Editing an antibody Fv against the BTB domain of rat Kelch-like protein 36

Target sequence: CDVVLVVEEQQVPAHRNLLAVCSDYFNSMFTLGMREAFQKEVELVGTSYVGLKAVVDFLYSSELELDG

Starting heavy and light chains, each numbered sequentially: VH: QVQLQESGPGLVKPSETLSLTCTVSGGSISSSLYYWGWIRQPPGKGLEWIGSIYSSGSTNYNPSLKSRVTISVDTSKNQFSLKMNSMTAADTAVYYCAREQIVYKIIRGRLLPWREMYWGQGTLVTVSS VL: QSALTQPPSVSGAPGQRVAISCTGSSANFGNPGFLHWYQQLPRTAPKLLIYGSSNRQSGVPDRFSGSQSGTSASLVITGLQPEDEADYFCQSYDRSLGTLVFGTGTKVTVL

All structures and binding effects here were computed rather than measured, and they may be mistaken.

Step 1. With heavy-chain Y104L, the binder's engagement with the target was predicted to be impaired relative to the starting design, the first reference. In CDR-H3, Y104 had lain against target M29, V42 and L44 and hydrogen-bonded to the M29 backbone, while its own backbone paired with the target strand at E43 and V45. The variant could not be placed reliably. Leucine is greasy but lacks tyrosine's flat ring and hydroxyl, and either loss may have mattered.

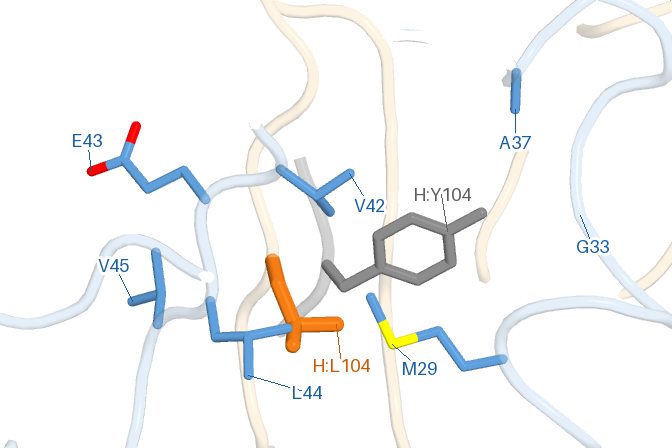
Heavy-chain Y104L laid onto the earlier pose near target M29, V42 and L44, with the old side chain gray, the new one orange and target residues blue. Each close-up shows one of several predicted models, with close polar atoms joined by dashes; some don't hold up in repeat predictions, and the text doesn't count them.

Step 2. The heavy-chain Y35V+Y104M variant underperformed the reference in predicted binding. Y35, in CDR-H1, had rested on target Q39 and hydrogen-bonded to the backbone of target E36. Valine cannot donate that bond, and methionine at 104 again removed a ring and a hydroxyl. No dependable pose emerged and the two effects could not be separated, but the result agreed with a preference for tyrosine at 104.

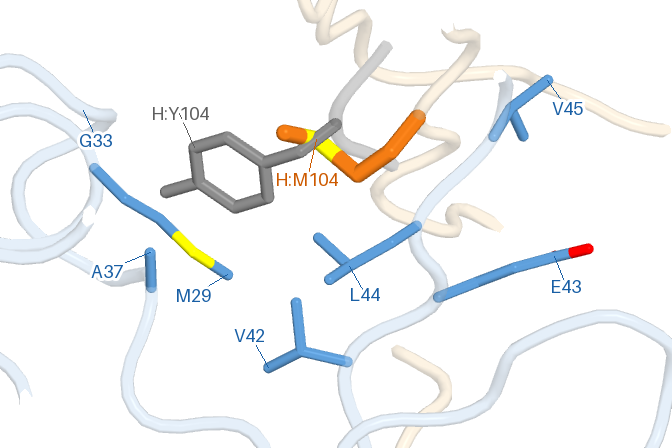
Heavy-chain Y104M laid onto the earlier pose near target M29, V42 and L44.

Step 3. Per the model, heavy-chain I106A + light-chain Y93R probably enhanced recognition of the target, and the variant became the reference. In CDR-L3, Y93 had hydrogen-bonded to target E36 and the backbone of target R35; arginine instead formed a salt bridge with E36, a natural pairing of opposite charges. In CDR-H3, A106 gave up contact with target T47 but kept its backbone pairing with V45. Heavy-chain L111 gained contacts with target F26, S28 and L44, perhaps because the smaller residue let the loop settle. Heavy-chain R115 lost its own bridge to E36, and light-chain R95 its bond to R35. Neither edit could be credited alone.

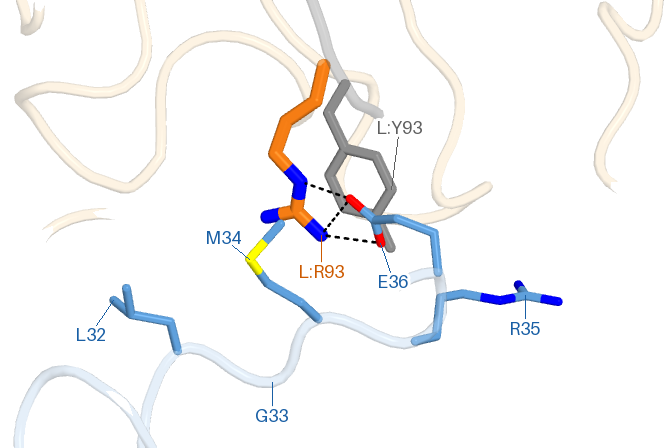
Light-chain Y93R beside target M34, R35 and E36.

Step 4. The heavy-chain S32L+Y35R change sharply decreased the binder's predicted affinity. Within CDR-H1, S32 had touched target E41, while Y35 lay against target F38 and Q39 and hydrogen-bonded to the backbone of E36 and F38. The variant's position on the target was uncertain. Leucine may have crowded E41, or arginine may have been a poor substitute for the ring, especially near the positive target R35.

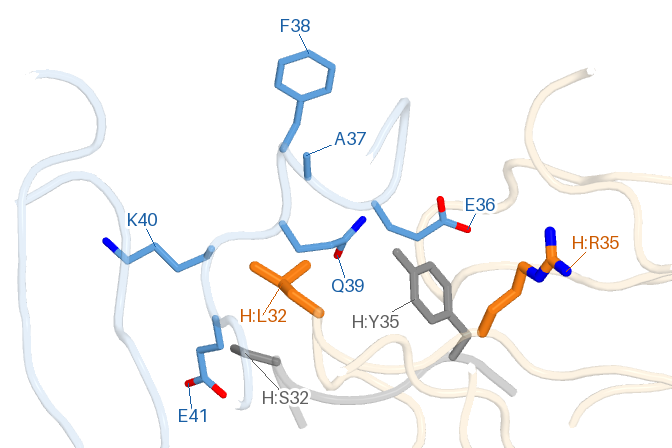
Heavy-chain S32L and Y35R beside target E36, F38, Q39 and E41.

Step 5. The model indicated that heavy-chain V103A greatly weakened the interface. V103 had sat against target E43 and V45, where CDR-H3 ran alongside the target strand, and without it no trustworthy pose was found. Valine's branched side chain favors an extended backbone and covers more surface than alanine's, so the edit plausibly cost both strand pairing and nonpolar contact.

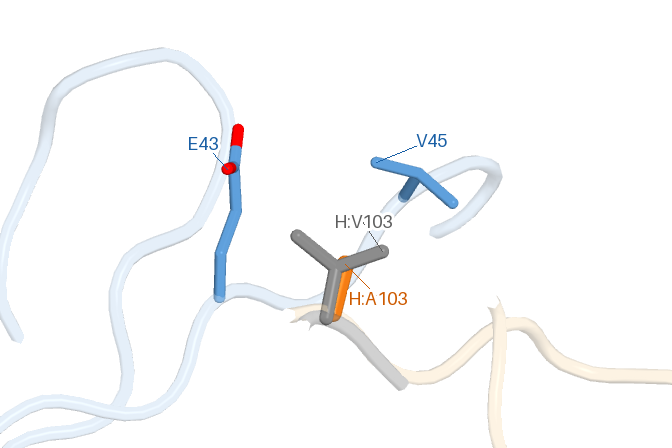
Heavy-chain V103A beside target E43 and V45.

Step 6. When the binder took on heavy-chain N60Y+L112N+W114Y, its predicted engagement was enhanced, and this became the reference. In CDR-H2, N60 had only grazed target E36, whereas Y60 lay against target R35; aromatic rings make good partners for arginine's flat, charged end. Heavy-chain Y35 shifted from target E36 and F38 to R35, and heavy-chain E100 gained a salt bridge to the same arginine. In CDR-H3, N112 just brushed target S28, and neither residue at 114 made a lasting contact. The gathering around R35 was a plausible explanation, though no edit was isolated.

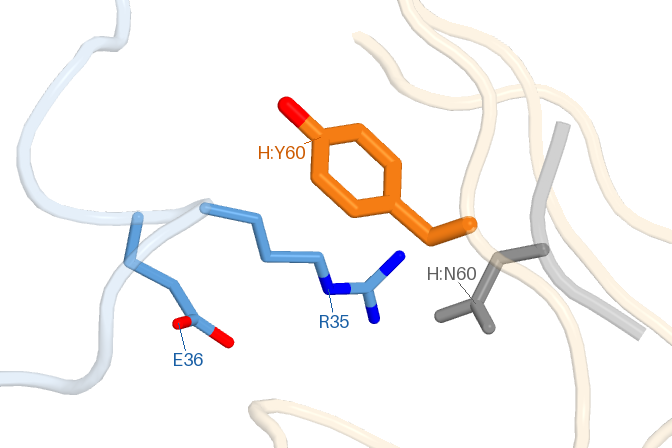
Heavy-chain N60Y beside target R35 and E36.

Step 7. The heavy-chain S52D variant outperformed the reference in computed binding and replaced it. This CDR-H2 serine had hardly reached target R35, but aspartate formed a salt bridge with it. Since the edit stood alone, the added charge pairing was the likely cause, apparently outweighing the loss of contact between heavy-chain Y104 and target L44.

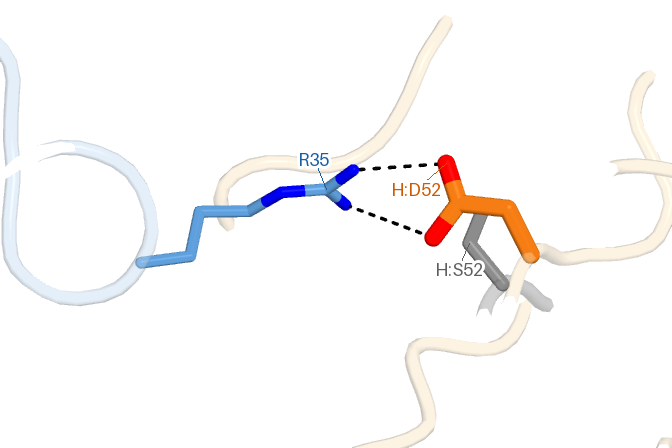
Heavy-chain S52D beside target R35.

Step 8. According to the model, heavy-chain Y35D+Y114E probably impaired recognition severely. Y35 had touched target R35 and Q39 and hydrogen-bonded to the R35 backbone, whereas Y114 only skimmed target V45. The variant had no reliable pose. An acid near R35 might seem attractive, but aspartate lacks tyrosine's reach and broad face. Losing the ring seemed the likelier cause, although E114 could have contributed.

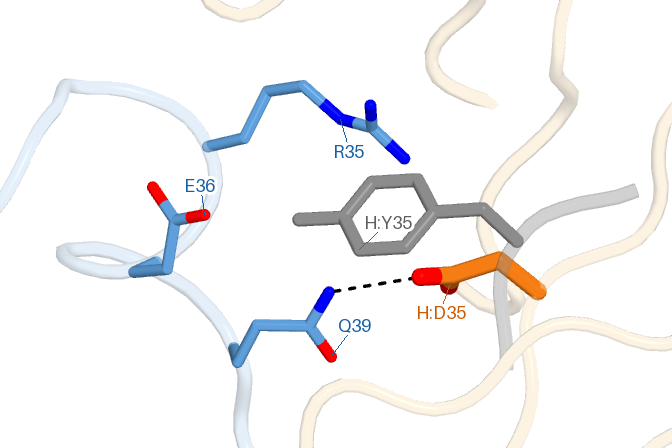
Heavy-chain Y35D beside target R35, E36 and Q39.

Step 9. Within the heavy chain, the A106I+N112L change, which restored two starting residues, greatly decreased predicted affinity. I106 kept the backbone pairing with target V45 and the contact with G46, and added Y25 and T47. L112 lost asparagine's faint touch on target S28. Meanwhile, heavy-chain L111 lost its backbone bond to S28 and its contact with target L44, both gained in step 3. Extra bulk at 106 may have displaced L111, though the edit at 112 could also have reshaped the loop.

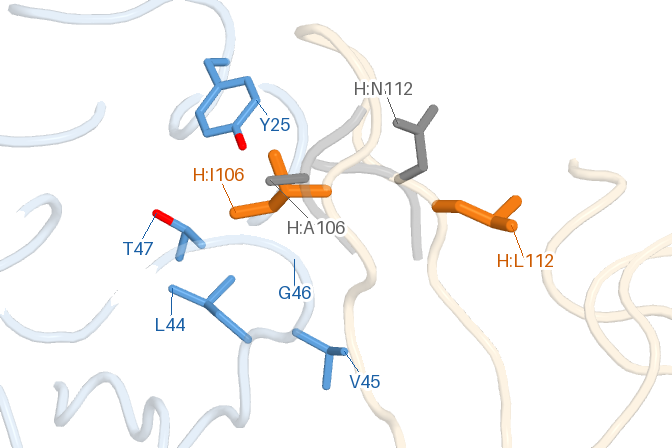
Heavy-chain A106I and N112L with target Y25, L44, V45, G46 and T47.

Step 10. The model suggested that heavy-chain D52E + light-chain F34W weakened the interface. Glutamate kept aspartate's charge but lost the salt bridge to target R35, implying that side-chain length mattered. In CDR-L1, W34 retained the contact with target L32 and also reached E36, while light-chain G98 lost its backbone bond to R35. The loosened hold on R35 fitted the decline, but tryptophan's share was unknown.

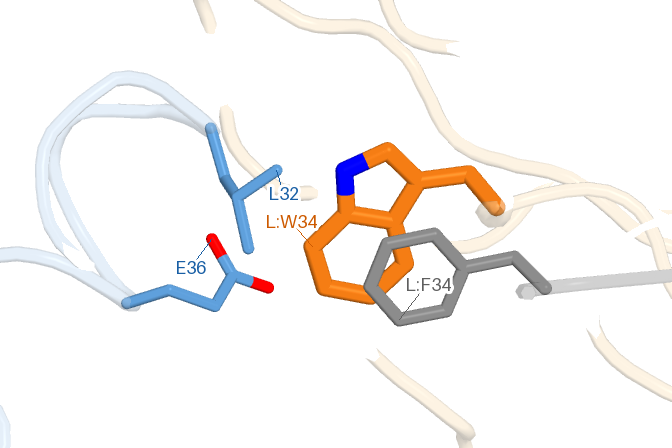
Light-chain F34W beside target L32 and E36.

Step 11. With light-chain F34L, engagement with the target was predicted to be preserved, and the reference stayed as it was. Leucine touched target L32 just as phenylalanine had, so this contact apparently did not require a ring. Heavy-chain A106 gained contact with target Y25, and heavy-chain R115 lost a bridge to E36 that had re-formed since step 3, with little net effect.

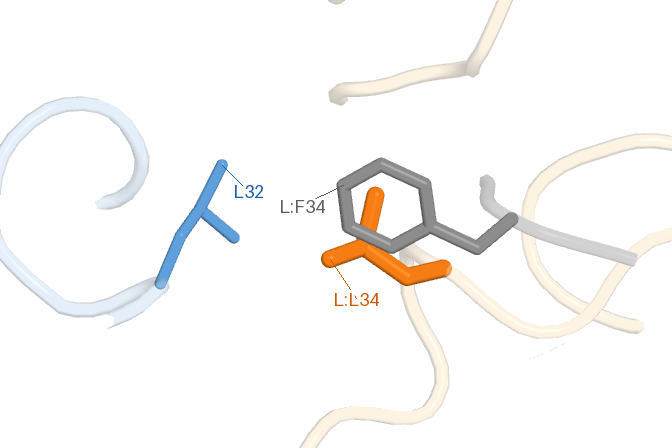
Light-chain F34L beside target L32.

Step 12. The heavy-chain L111T variant fell far below the reference in predicted binding. L111 had nestled among target Y25, F26, M29 and L44, with its backbone bonded to S28. Threonine still touched Y25 and M29 and made a hydrogen bond to the Y25 backbone, but lost F26, L44 and the S28 bond. A short polar side chain probably left this hydrophobic patch underfilled, and the new bond did not compensate.

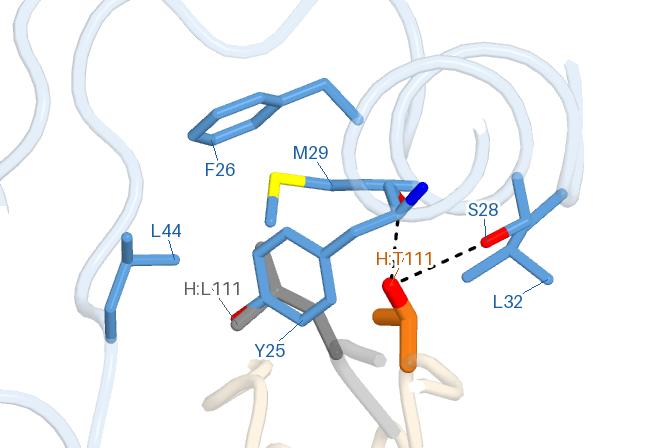
Heavy-chain L111T among target Y25, F26, S28, M29 and L44.

Step 13. Per the model, heavy-chain L33V probably impaired recognition. In CDR-H1, L33 had spanned target E41 and V42, but valine touched only E41. Both side chains are nonpolar, so the likely problem was that the shorter one could not reach far enough along the strand.

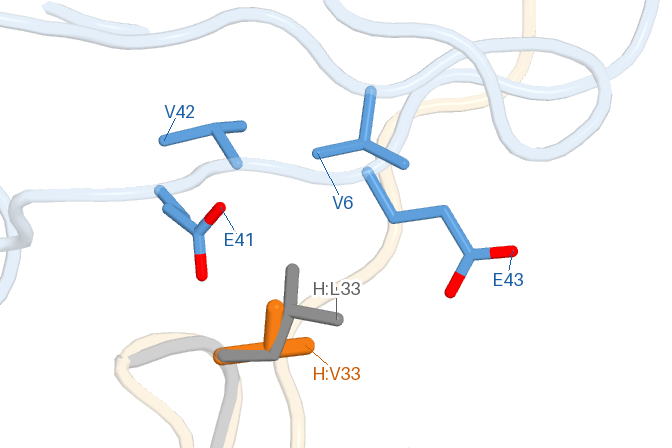
Heavy-chain L33V beside target E41 and V42.

Step 14. The heavy-chain L33Y+Y60F+L111V change cut predicted affinity steeply. The edits altered the residues touching target E41 and V42, target R35, and the hydrophobic patch, respectively. With no credible pose, the cause remained open. Valine at 111 is short, like the threonine of step 12, and may likewise have underfilled the patch, but added bulk at 33 or the missing hydroxyl at 60 could also have hurt.

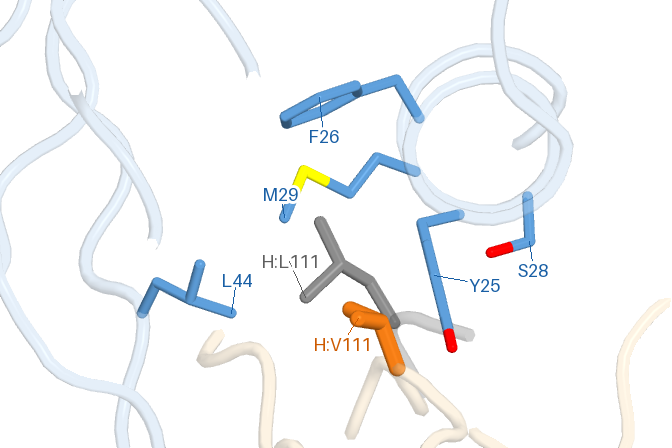
Heavy-chain L111V among target Y25, F26, M29 and L44.

Step 15. The model indicated that light-chain R95S strengthened the interface, and the variant became the reference. In CDR-L3, R95 had made only glancing contact with target L32, and serine made no steady contact. Elsewhere, light-chain R93 gained contact with L32 and heavy-chain S32 formed a backbone bond to target E41, while heavy-chain Y104 lost L32 and R115 lost its bridge to E36. Removing a positive charge near target R35 may have helped, but the contacts gave no clear explanation.

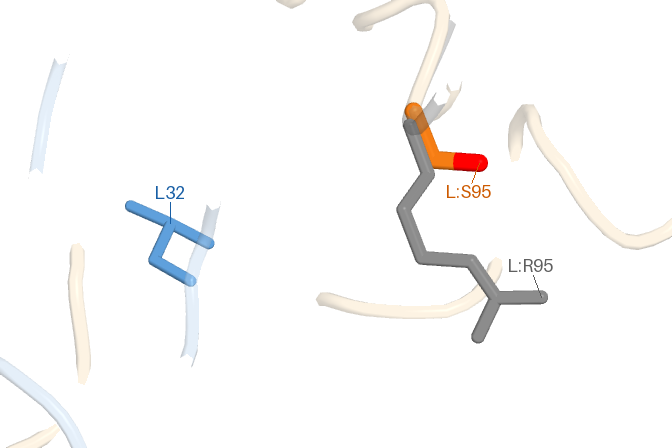
Light-chain R95S beside target L32.

The best design carried heavy-chain S52D+N60Y+I106A+L112N+W114Y and light-chain Y93R+R95S. It was predicted to bind far better than the start, with a confidently modelled interface.

Final sequences: VH: QVQLQESGPGLVKPSETLSLTCTVSGGSISSSLYYWGWIRQPPGKGLEWIGDIYSSGSTYYNPSLKSRVTISVDTSKNQFSLKMNSMTAADTAVYYCAREQIVYKAIRGRLNPYREMYWGQGTLVTVSS VL: QSALTQPPSVSGAPGQRVAISCTGSSANFGNPGFLHWYQQLPRTAPKLLIYGSSNRQSGVPDRFSGSQSGTSASLVITGLQPEDEADYFCQSRDSSLGTLVFGTGTKVTVL

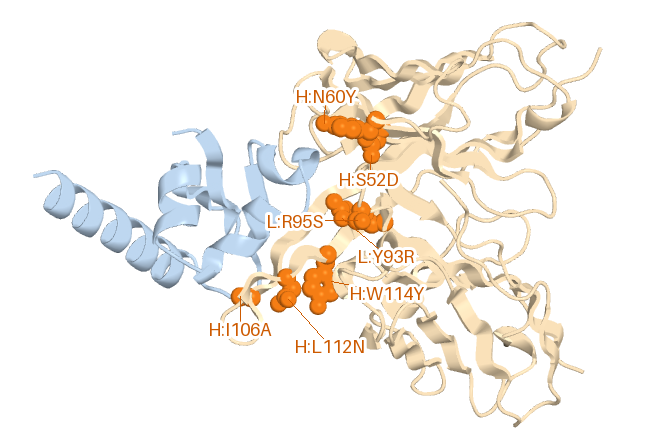
The final complex, with the target pale blue, the binder pale orange and side chains that differ from the start shown as orange spheres.

For this target, the predictions favored a CDR-H3 that paired with the strand at E43 and V45, with valine at heavy-chain 103, tyrosine at 104 and, more tentatively, a small residue at 106. Leucine suited both heavy-chain 111, which filled the patch of target Y25, F26, M29 and L44, and heavy-chain 33, which reached target V42. Target R35 was best served by a short acid at heavy-chain 52, accompanied by tyrosines at 35 and 60, although those tyrosines were never tested singly. Target E36 paired with arginine at light-chain 93, target L32 accepted phenylalanine or leucine at light-chain 34, and serine was preferred to arginine at light-chain 95. The predictions argued against shortening the nonpolar side chains at heavy-chain 33, 103 and 111 or replacing Y104, and, from combined edits only, against replacing heavy-chain Y35 or lengthening the acid at 52.